# Minibinder substitutions against the NADH dehydrogenase 24 kDa subunit

A helical methionine, with several binder side chains gathered around it, marks this site on the respiratory-chain NADH dehydrogenase 24 kDa subunit from Bacillota. All structures and binding outcomes here are computed predictions, and none comes from an assay.

Target sequence: MKVTVCMGSRCTMMGANQIYDQLEYIANELCGPESELCSSKNLELNISKCLNLCKGENERKAPIVVIDDEIVYNATPQVVSEKVMEALRQDI

Starting binder, 90 residues: SHKAEMLGYWAYNMLRRMHSEEAYRMILEMVREKGKELGLSEETIEEILEMVREAYYSMEKPSGIEYSLEEMRKVLEEGYEVFLELIAQN

Predicted complex (target, then binder):
């Protein structure tokens, strides 16, 4: 699973760092190596320069997070966490 | 004040994105210049500068994104334009 947090200037000002912090917490703590509820083994967490997705009609839809092929507009730590946790959940 | 809180927010988030010595120095310079333009007292500006210094030296990892000096300036200025939009809404 590949999650990319857009760190364009507008996305950064609209809370991208806080989204990244929550995802890092999921990867390292909640779904860390010792977790029994989920695994981040297949999680690739990335930061990107501006993806030009906040232009034109989408100018007011920052911050943006891309989860595999899904573009999440107006992203929040809660919405992104729910999508990622569902994908990482496993019976171990 | 709200302006002071938002300028600190801009500086911190830009520093997080571009944690390098070059970006750090540009951010300090911009806080001084922009703080005066916003009408903030010298005491308030110094408080923000101190917060930025503390954040810089407590951060252990640079961002995974490398920026040229030209890109750094552009990103900082674009982020400041967003900051101006945010304070104008209030």
């Amino acid at each position: 699973m590949k999650v990319t947090v857009c760190m364009g200037s507008r996305c950064t000002m609209m809370g991208a760092n806080q989204i990244y912090d929550q995802l890092e917490y999921i990867a390292n703590e909640l779904c860390g190596p010792e977790s029994e509820l989920c695994s981040s083994k297949n999680l690739e967490l990335n930061i990107s320069k501006c993806l030009n997705l906040c232009k034109g009609e989408n100018e007011r839809k920052a911050p943006i997070v891309v989860i595999d092929d899904e573009i999440v507009y107006n992203a929040t730590p809660q919405v992104v966490s729910e999508k990622v946790m569902e994908a990482l959940r496993q019976d171990i | 004040s709200h302006k002071a809180e938002m300028l600190g927010y801009w500086a911190y988030n830009m520093l997080r994105r571009m944690h390098s010595e070059e970006a750090y120095r540009m951010i300090l310079e911009m806080v001084r210049e922009k703080g005066k333009e916003l009408g903030l007292s010298e005491e308030t500006i110094e408080e923000i500068l101190e917060m930025v210094r503390e954040a810089y030296y407590s951060m252990e990892k640079p961002s995974g994104i490398e920026y040229s000096l030209e890109e750094m300036r552009k990103v900082l200025e674009e982020g400041y334009e967003v900051f101006l939009e945010l304070i104008a809404q209030n």

That methionine is the target's Met13. The binder meets it and its neighbours with helices 1 and 4, while a binder loop lies along target residues Ile47 to Lys49. Each mutant alters the reference, the best binder so far, and its substitutions are carried forward only if it becomes the new reference.

1. With leucine in place of Ser63, in the loop, the variant is predicted to bind about equally well. Serine has no stable partner, whereas leucine rests against the target's Met7 and Tyr20. Other contacts shift, with binder Arg17 leaving target Met7, so gains and losses may cancel.

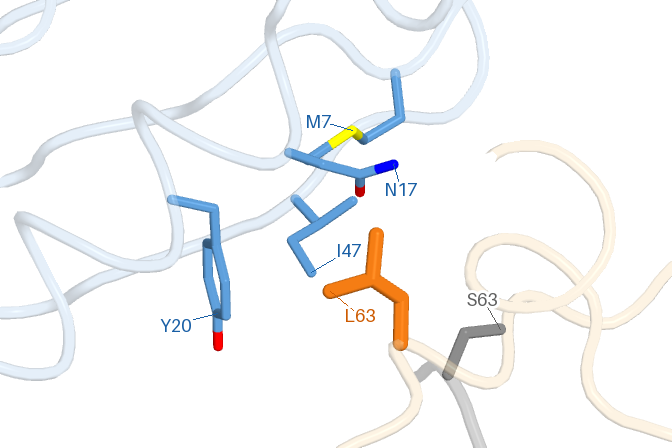
Leucine (orange) in place of Ser63 (gray), with target Met7, Asn17, Tyr20 and Ile47 (blue). Only one of the repeated predictions is pictured each time, with dashes for its possible hydrogen bonds; some don't hold up in repeat predictions, and the text doesn't count them.

2. With tyrosine in place of Arg16, in helix 1, predicted binding is impaired. Arginine lies against the target's Asn17 and forms a salt bridge with its Asp21. The mutant cannot be placed reliably on the target, but losing that charge pair is a plausible cause.

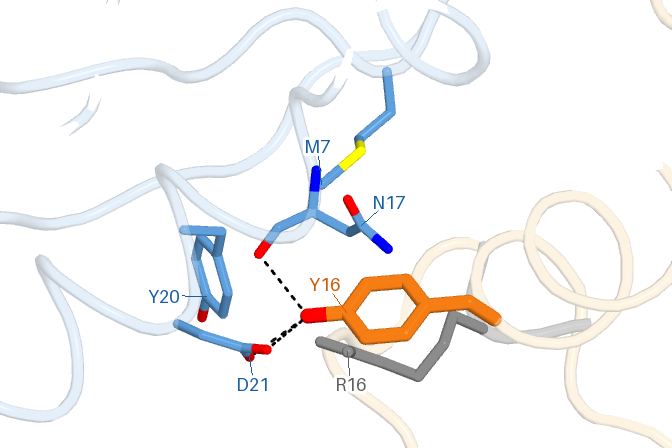
Tyrosine in place of Arg16, with target Asn17, Tyr20 and Asp21.

3. This mutant has asparagine in place of Arg17, in helix 1; modelled binding is enhanced. Asparagine keeps arginine's contact with target Met7 and adds hydrogen bonds to the target's Thr12 and Asn17. The short amide seems to suit these polar neighbours, although binder Glu78 loses its hydrogen bond to target Ser9. This becomes the reference.

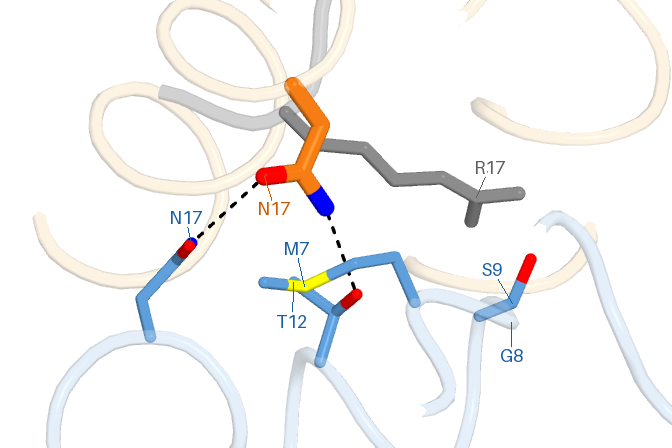
Asparagine in place of Arg17, with target Met7, Thr12 and Asn17.

4. The variant with valine in place of Trp10, in helix 1, is expected to bind worse. Both side chains touch target Met13, and binder Tyr9 gains a hydrogen bond to the backbone of target Thr12. Valine probably covers the methionine less fully than a broad indole ring, and it is also less suited to a helix.

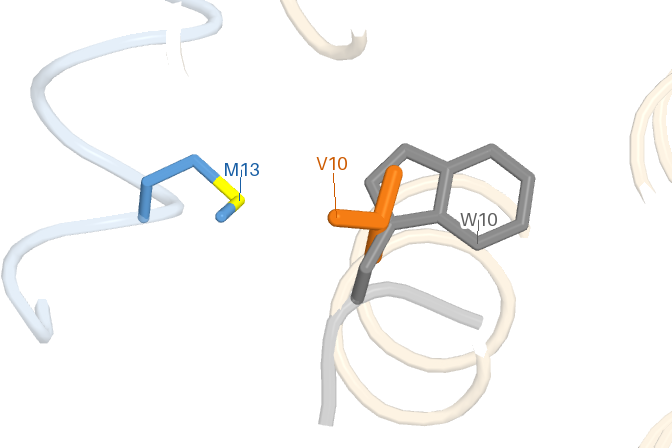
Valine in place of Trp10, with target Met13.

5. With tryptophan in place of Glu85 and methionine in place of Leu86, both in helix 4, computed binding is impaired. Methionine sits more closely against the target's Met13 and Met14 than leucine does. Tryptophan, however, gives up the salt bridge to target Arg10 and only grazes target Arg60. The lost charge pair may outweigh the added packing, though the effects are not separated.

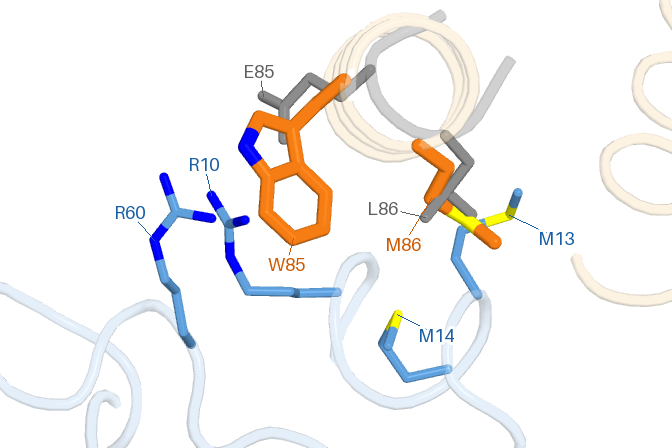
Tryptophan in place of Glu85 and methionine in place of Leu86, with target Arg10, Met13, Met14 and Arg60.

6. Here leucine stands in place of Asn13, in helix 1; predicted binding is diminished. Leucine keeps contact with target Thr12 and reaches target Met13, but cannot make asparagine's hydrogen bond to target Asn17. Binder Tyr9 also loses its packing and hydrogen bond with that methionine. The position appears to need a polar group.

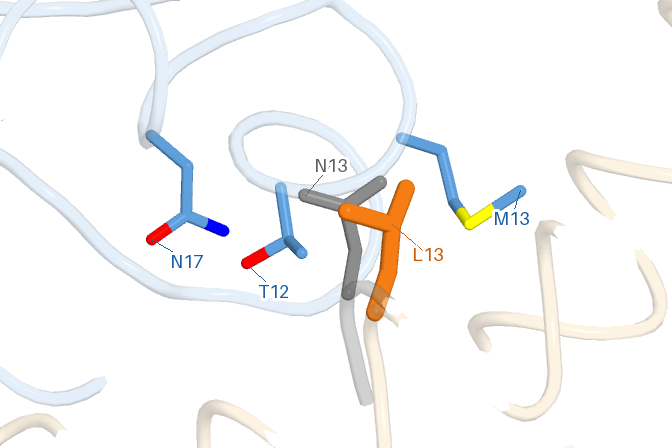
Leucine in place of Asn13, with target Thr12, Met13 and Asn17.

7. With aspartate in place of Glu66 in the loop and tyrosine in place of Glu85 in helix 4, the variant is predicted to bind worse. Position 66 keeps its backbone hydrogen bond to target Lys49. Tyrosine forfeits the salt bridge to target Arg10 and merely brushes target Arg60. Mutant 5 shares this loss, which points to Glu85 without isolating it.

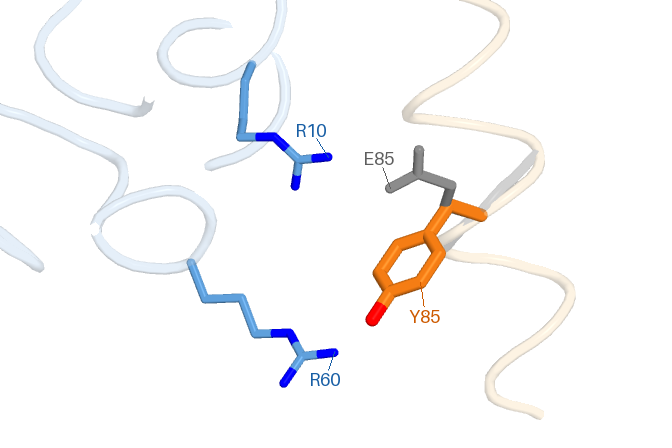
Tyrosine in place of Glu85, with target Arg10 and Arg60.

8. With methionine in place of Phe83, in helix 4, modelled binding is improved. Phenylalanine hardly reaches target Met13, whereas methionine settles against it, perhaps because a flexible chain fits where a rigid ring cannot. Binder Met14 also gains contact with target Ser9, while binder Asn13 leaves target Thr12. This becomes the reference.

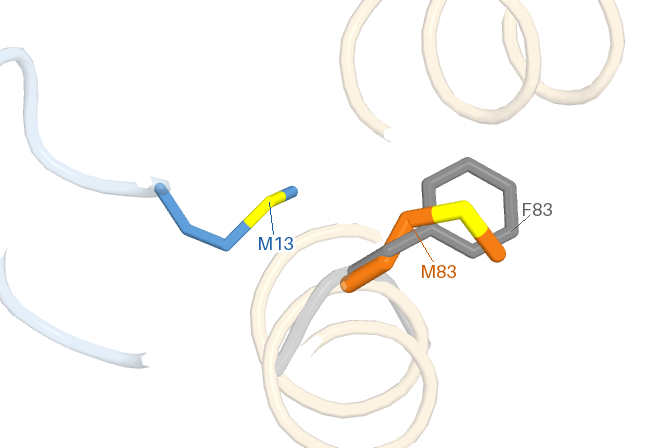
Methionine in place of Phe83, with target Met13.

9. This loop mutant has glutamate in place of Gly64 and leucine in place of Tyr67; computed binding is diminished. Glycine skims target Ile47 and tyrosine lies against target Lys49, but neither replacement finds a lasting partner. Helix 1 loses some packing too. Either the missing ring or the loss of glycine's backbone freedom could be responsible.

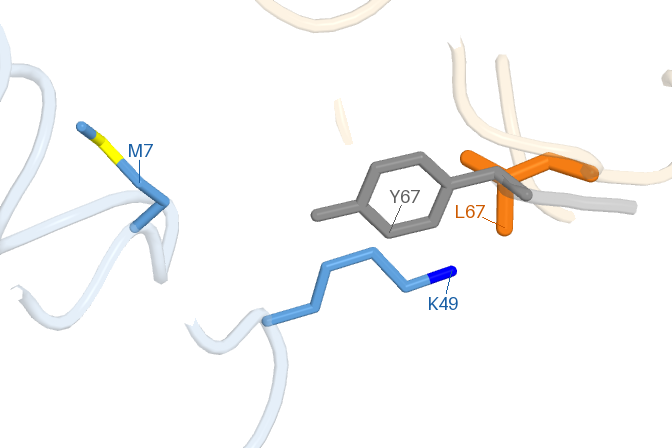
Leucine in place of Tyr67, with target Met7 and Lys49.

10. The variant with leucine in place of the binder's Asn17 is expected to bind worse. Leucine touches the target's Met7 and Thr12, but the hydrogen bonds to its Thr12 and Asn17 are gone. Since the two side chains are similar in size, the amide's polarity probably matters.

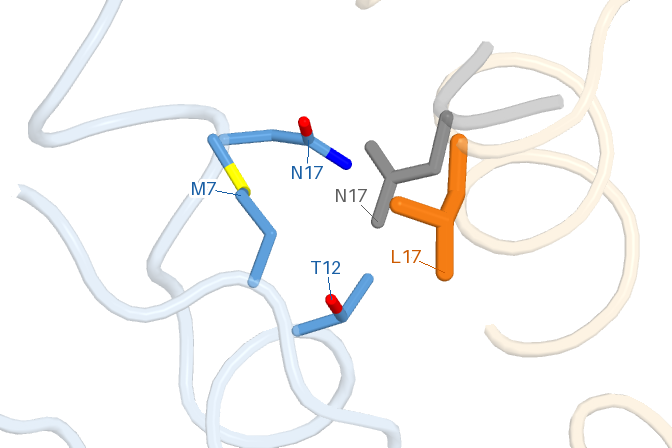
Leucine in place of binder Asn17, with target Met7, Thr12 and Asn17.

11. With valine in place of Arg16 in helix 1 and leucine in place of Glu78 in helix 4, predicted binding is severely impaired. No dependable arrangement of the complex emerges. In the reference, Glu78 scarcely meets target Ser9, while Arg16 pairs with target Asp21. Losing that pair fits mutant 2, although the leucine may add to the damage.

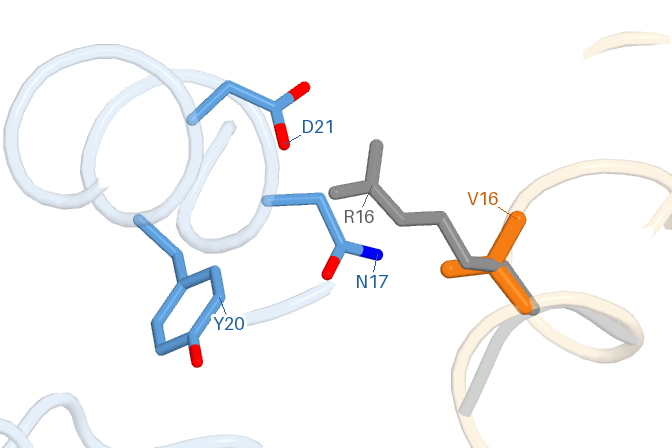
Valine in place of Arg16, overlaid on the reference pose, with target Asn17, Tyr20 and Asp21.

12. This helix 4 mutant has lysine in place of Glu71 and tryptophan in place of Val75; modelled binding is greatly diminished. Its position on the target is uncertain, so only the old contacts offer clues. Lysine puts a like charge where glutamate pairs with target Lys49, and tryptophan may crowd the spot where the binder backbone hydrogen-bonds to target Ser9.

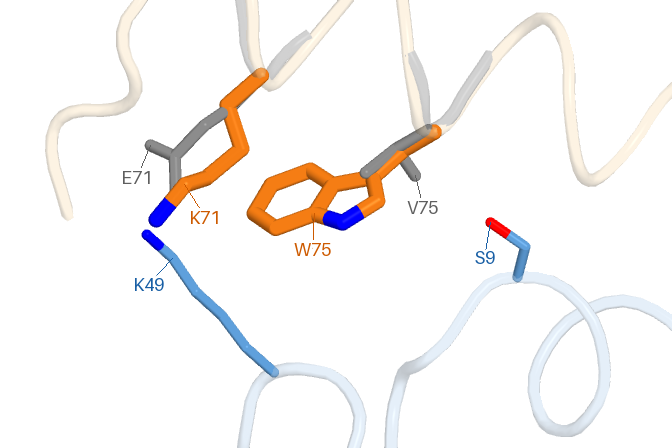
Lysine in place of Glu71 and tryptophan in place of Val75, overlaid on the reference pose, with target Ser9 and Lys49.

13. With phenylalanine in place of the binder's Asn17, the variant is predicted to bind worse. The ring spreads across the target's Met7, Asn17, Tyr20 and Ile47, but asparagine's hydrogen bonds vanish, and binder Met14 loses the target's Ser9 and Met13. As in mutant 10, nonpolar contact seems a poor exchange for those bonds.

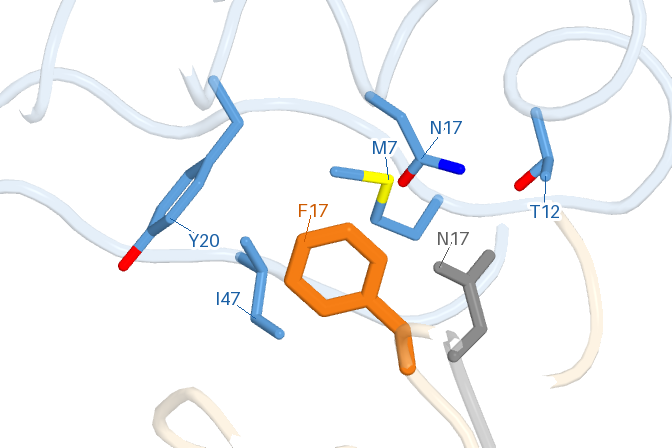
Phenylalanine in place of binder Asn17, with target Met7, Thr12, Asn17, Tyr20 and Ile47.

14. With glutamine in place of Glu71, computed binding is about preserved, and the reference stands. The salt bridge to target Lys49 disappears with nothing stable replacing it. That bridge therefore seems dispensable, and mutant 12 more likely suffers from the reversed charge, the tryptophan, or both.

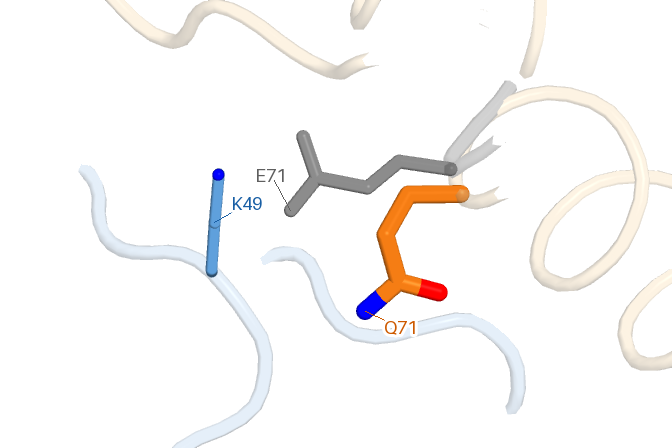
Glutamine in place of Glu71, with target Lys49.

15. Here alanine stands in place of Gly79, in helix 4; predicted binding is roughly unchanged. The added methyl group meets the target's Ser9 and Met13, which glycine only skims, but binder Met14 loses contact with those same residues. The exchange may be even, and glycine stays.

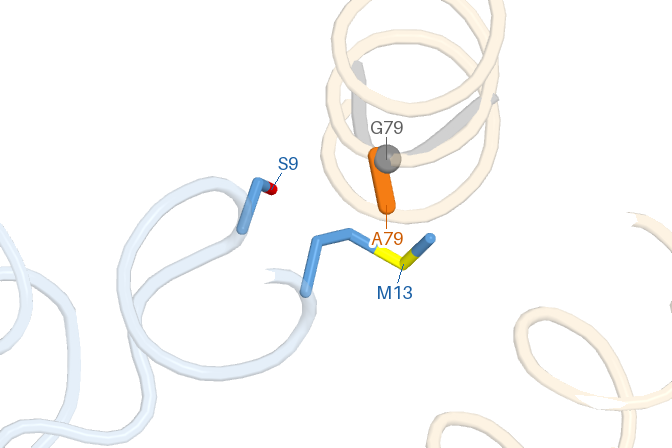
Alanine in place of Gly79, with target Ser9 and Met13.

16. The variant with tryptophan in place of Tyr67 and histidine in place of Val75 is expected to bind better. Tryptophan keeps an aromatic face against target Lys49. Histidine retains the backbone hydrogen bond to target Ser9 and adds packing and a side-chain hydrogen bond there. Binder Asn13 gains hydrogen bonds to the target's Asn17 and Gln18, while binder Asn17 loses its bond to target Asn17. Either substitution could supply the benefit, and both enter the reference.

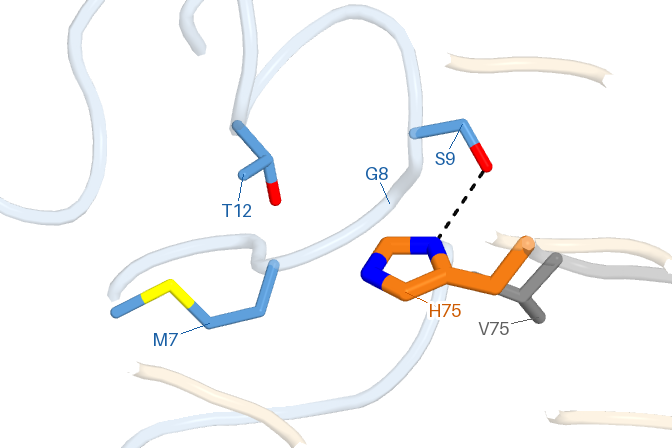
Histidine in place of Val75, with target Met7, Gly8, Ser9 and Thr12.

17. With tyrosine in place of Ser63 and arginine in place of Ile65, both in the loop, modelled binding is impaired. Serine only grazes target Ile47, whereas tyrosine contacts the target's Met7, Tyr20 and Ile47 and hydrogen-bonds to its Asn17. Arginine loses isoleucine's hold on the target's Met7 and Ser48 and brings a positive charge near its Lys49. Binder Glu66 also loses its backbone bond to that lysine. Repulsion may unsettle the loop, though the tyrosine could contribute.

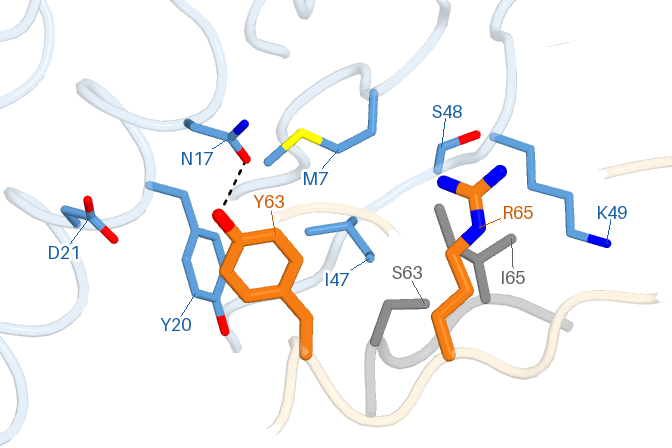
Tyrosine in place of Ser63 and arginine in place of Ile65, with target Met7, Asn17, Tyr20, Ile47, Ser48 and Lys49.

The best design overall is mutant 16, with asparagine in place of Arg17, tryptophan in place of Tyr67, histidine in place of Val75 and methionine in place of Phe83. It is predicted to bind far better than the starting binder, and its interface is modelled with confidence.

Final binder sequence: SHKAEMLGYWAYNMLRNMHSEEAYRMILEMVREKGKELGLSEETIEEILEMVREAYYSMEKPSGIEWSLEEMRKHLEEGYEVMLELIAQN

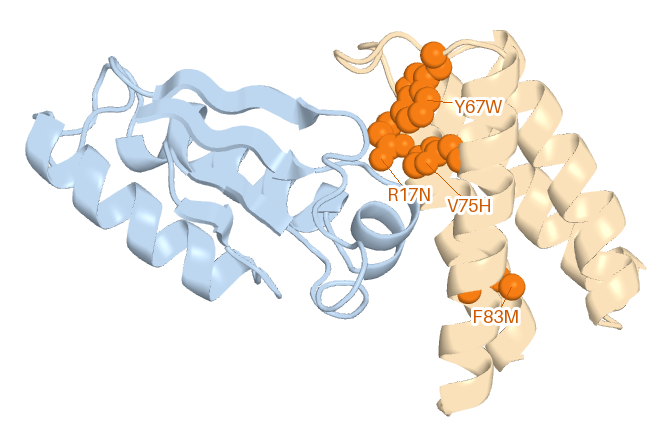
The final complex, with the target pale blue, the binder pale orange and side chains that differ from the start as orange spheres.

Around the target's Met13, the predictions favor a nonpolar cover, with a broad ring at binder position 10 and a flexible methionine at 83, alongside the binder's Tyr9, Met14 and Val82. Near the target's Thr12 and Asn17, they favor short hydrogen-bonding amides at binder positions 13 and 17. They also support keeping binder Arg16 opposite target Asp21 and, less directly, binder Glu85 opposite target Arg10.

Along target residues Ile47 to Lys49, the favored binder loop has isoleucine at 65 and an aromatic ring at 67, while histidine at binder position 75 serves target Ser9. These preferences all rest on paired substitutions. Binder positions 63, 71 and 79 tolerate leucine, glutamine and alanine, respectively. The predictions argue against bringing positive charge near target Lys49, shrinking binder Trp10, or trading the polar side chains at binder positions 13, 16, 17 and 85 for nonpolar or aromatic ones.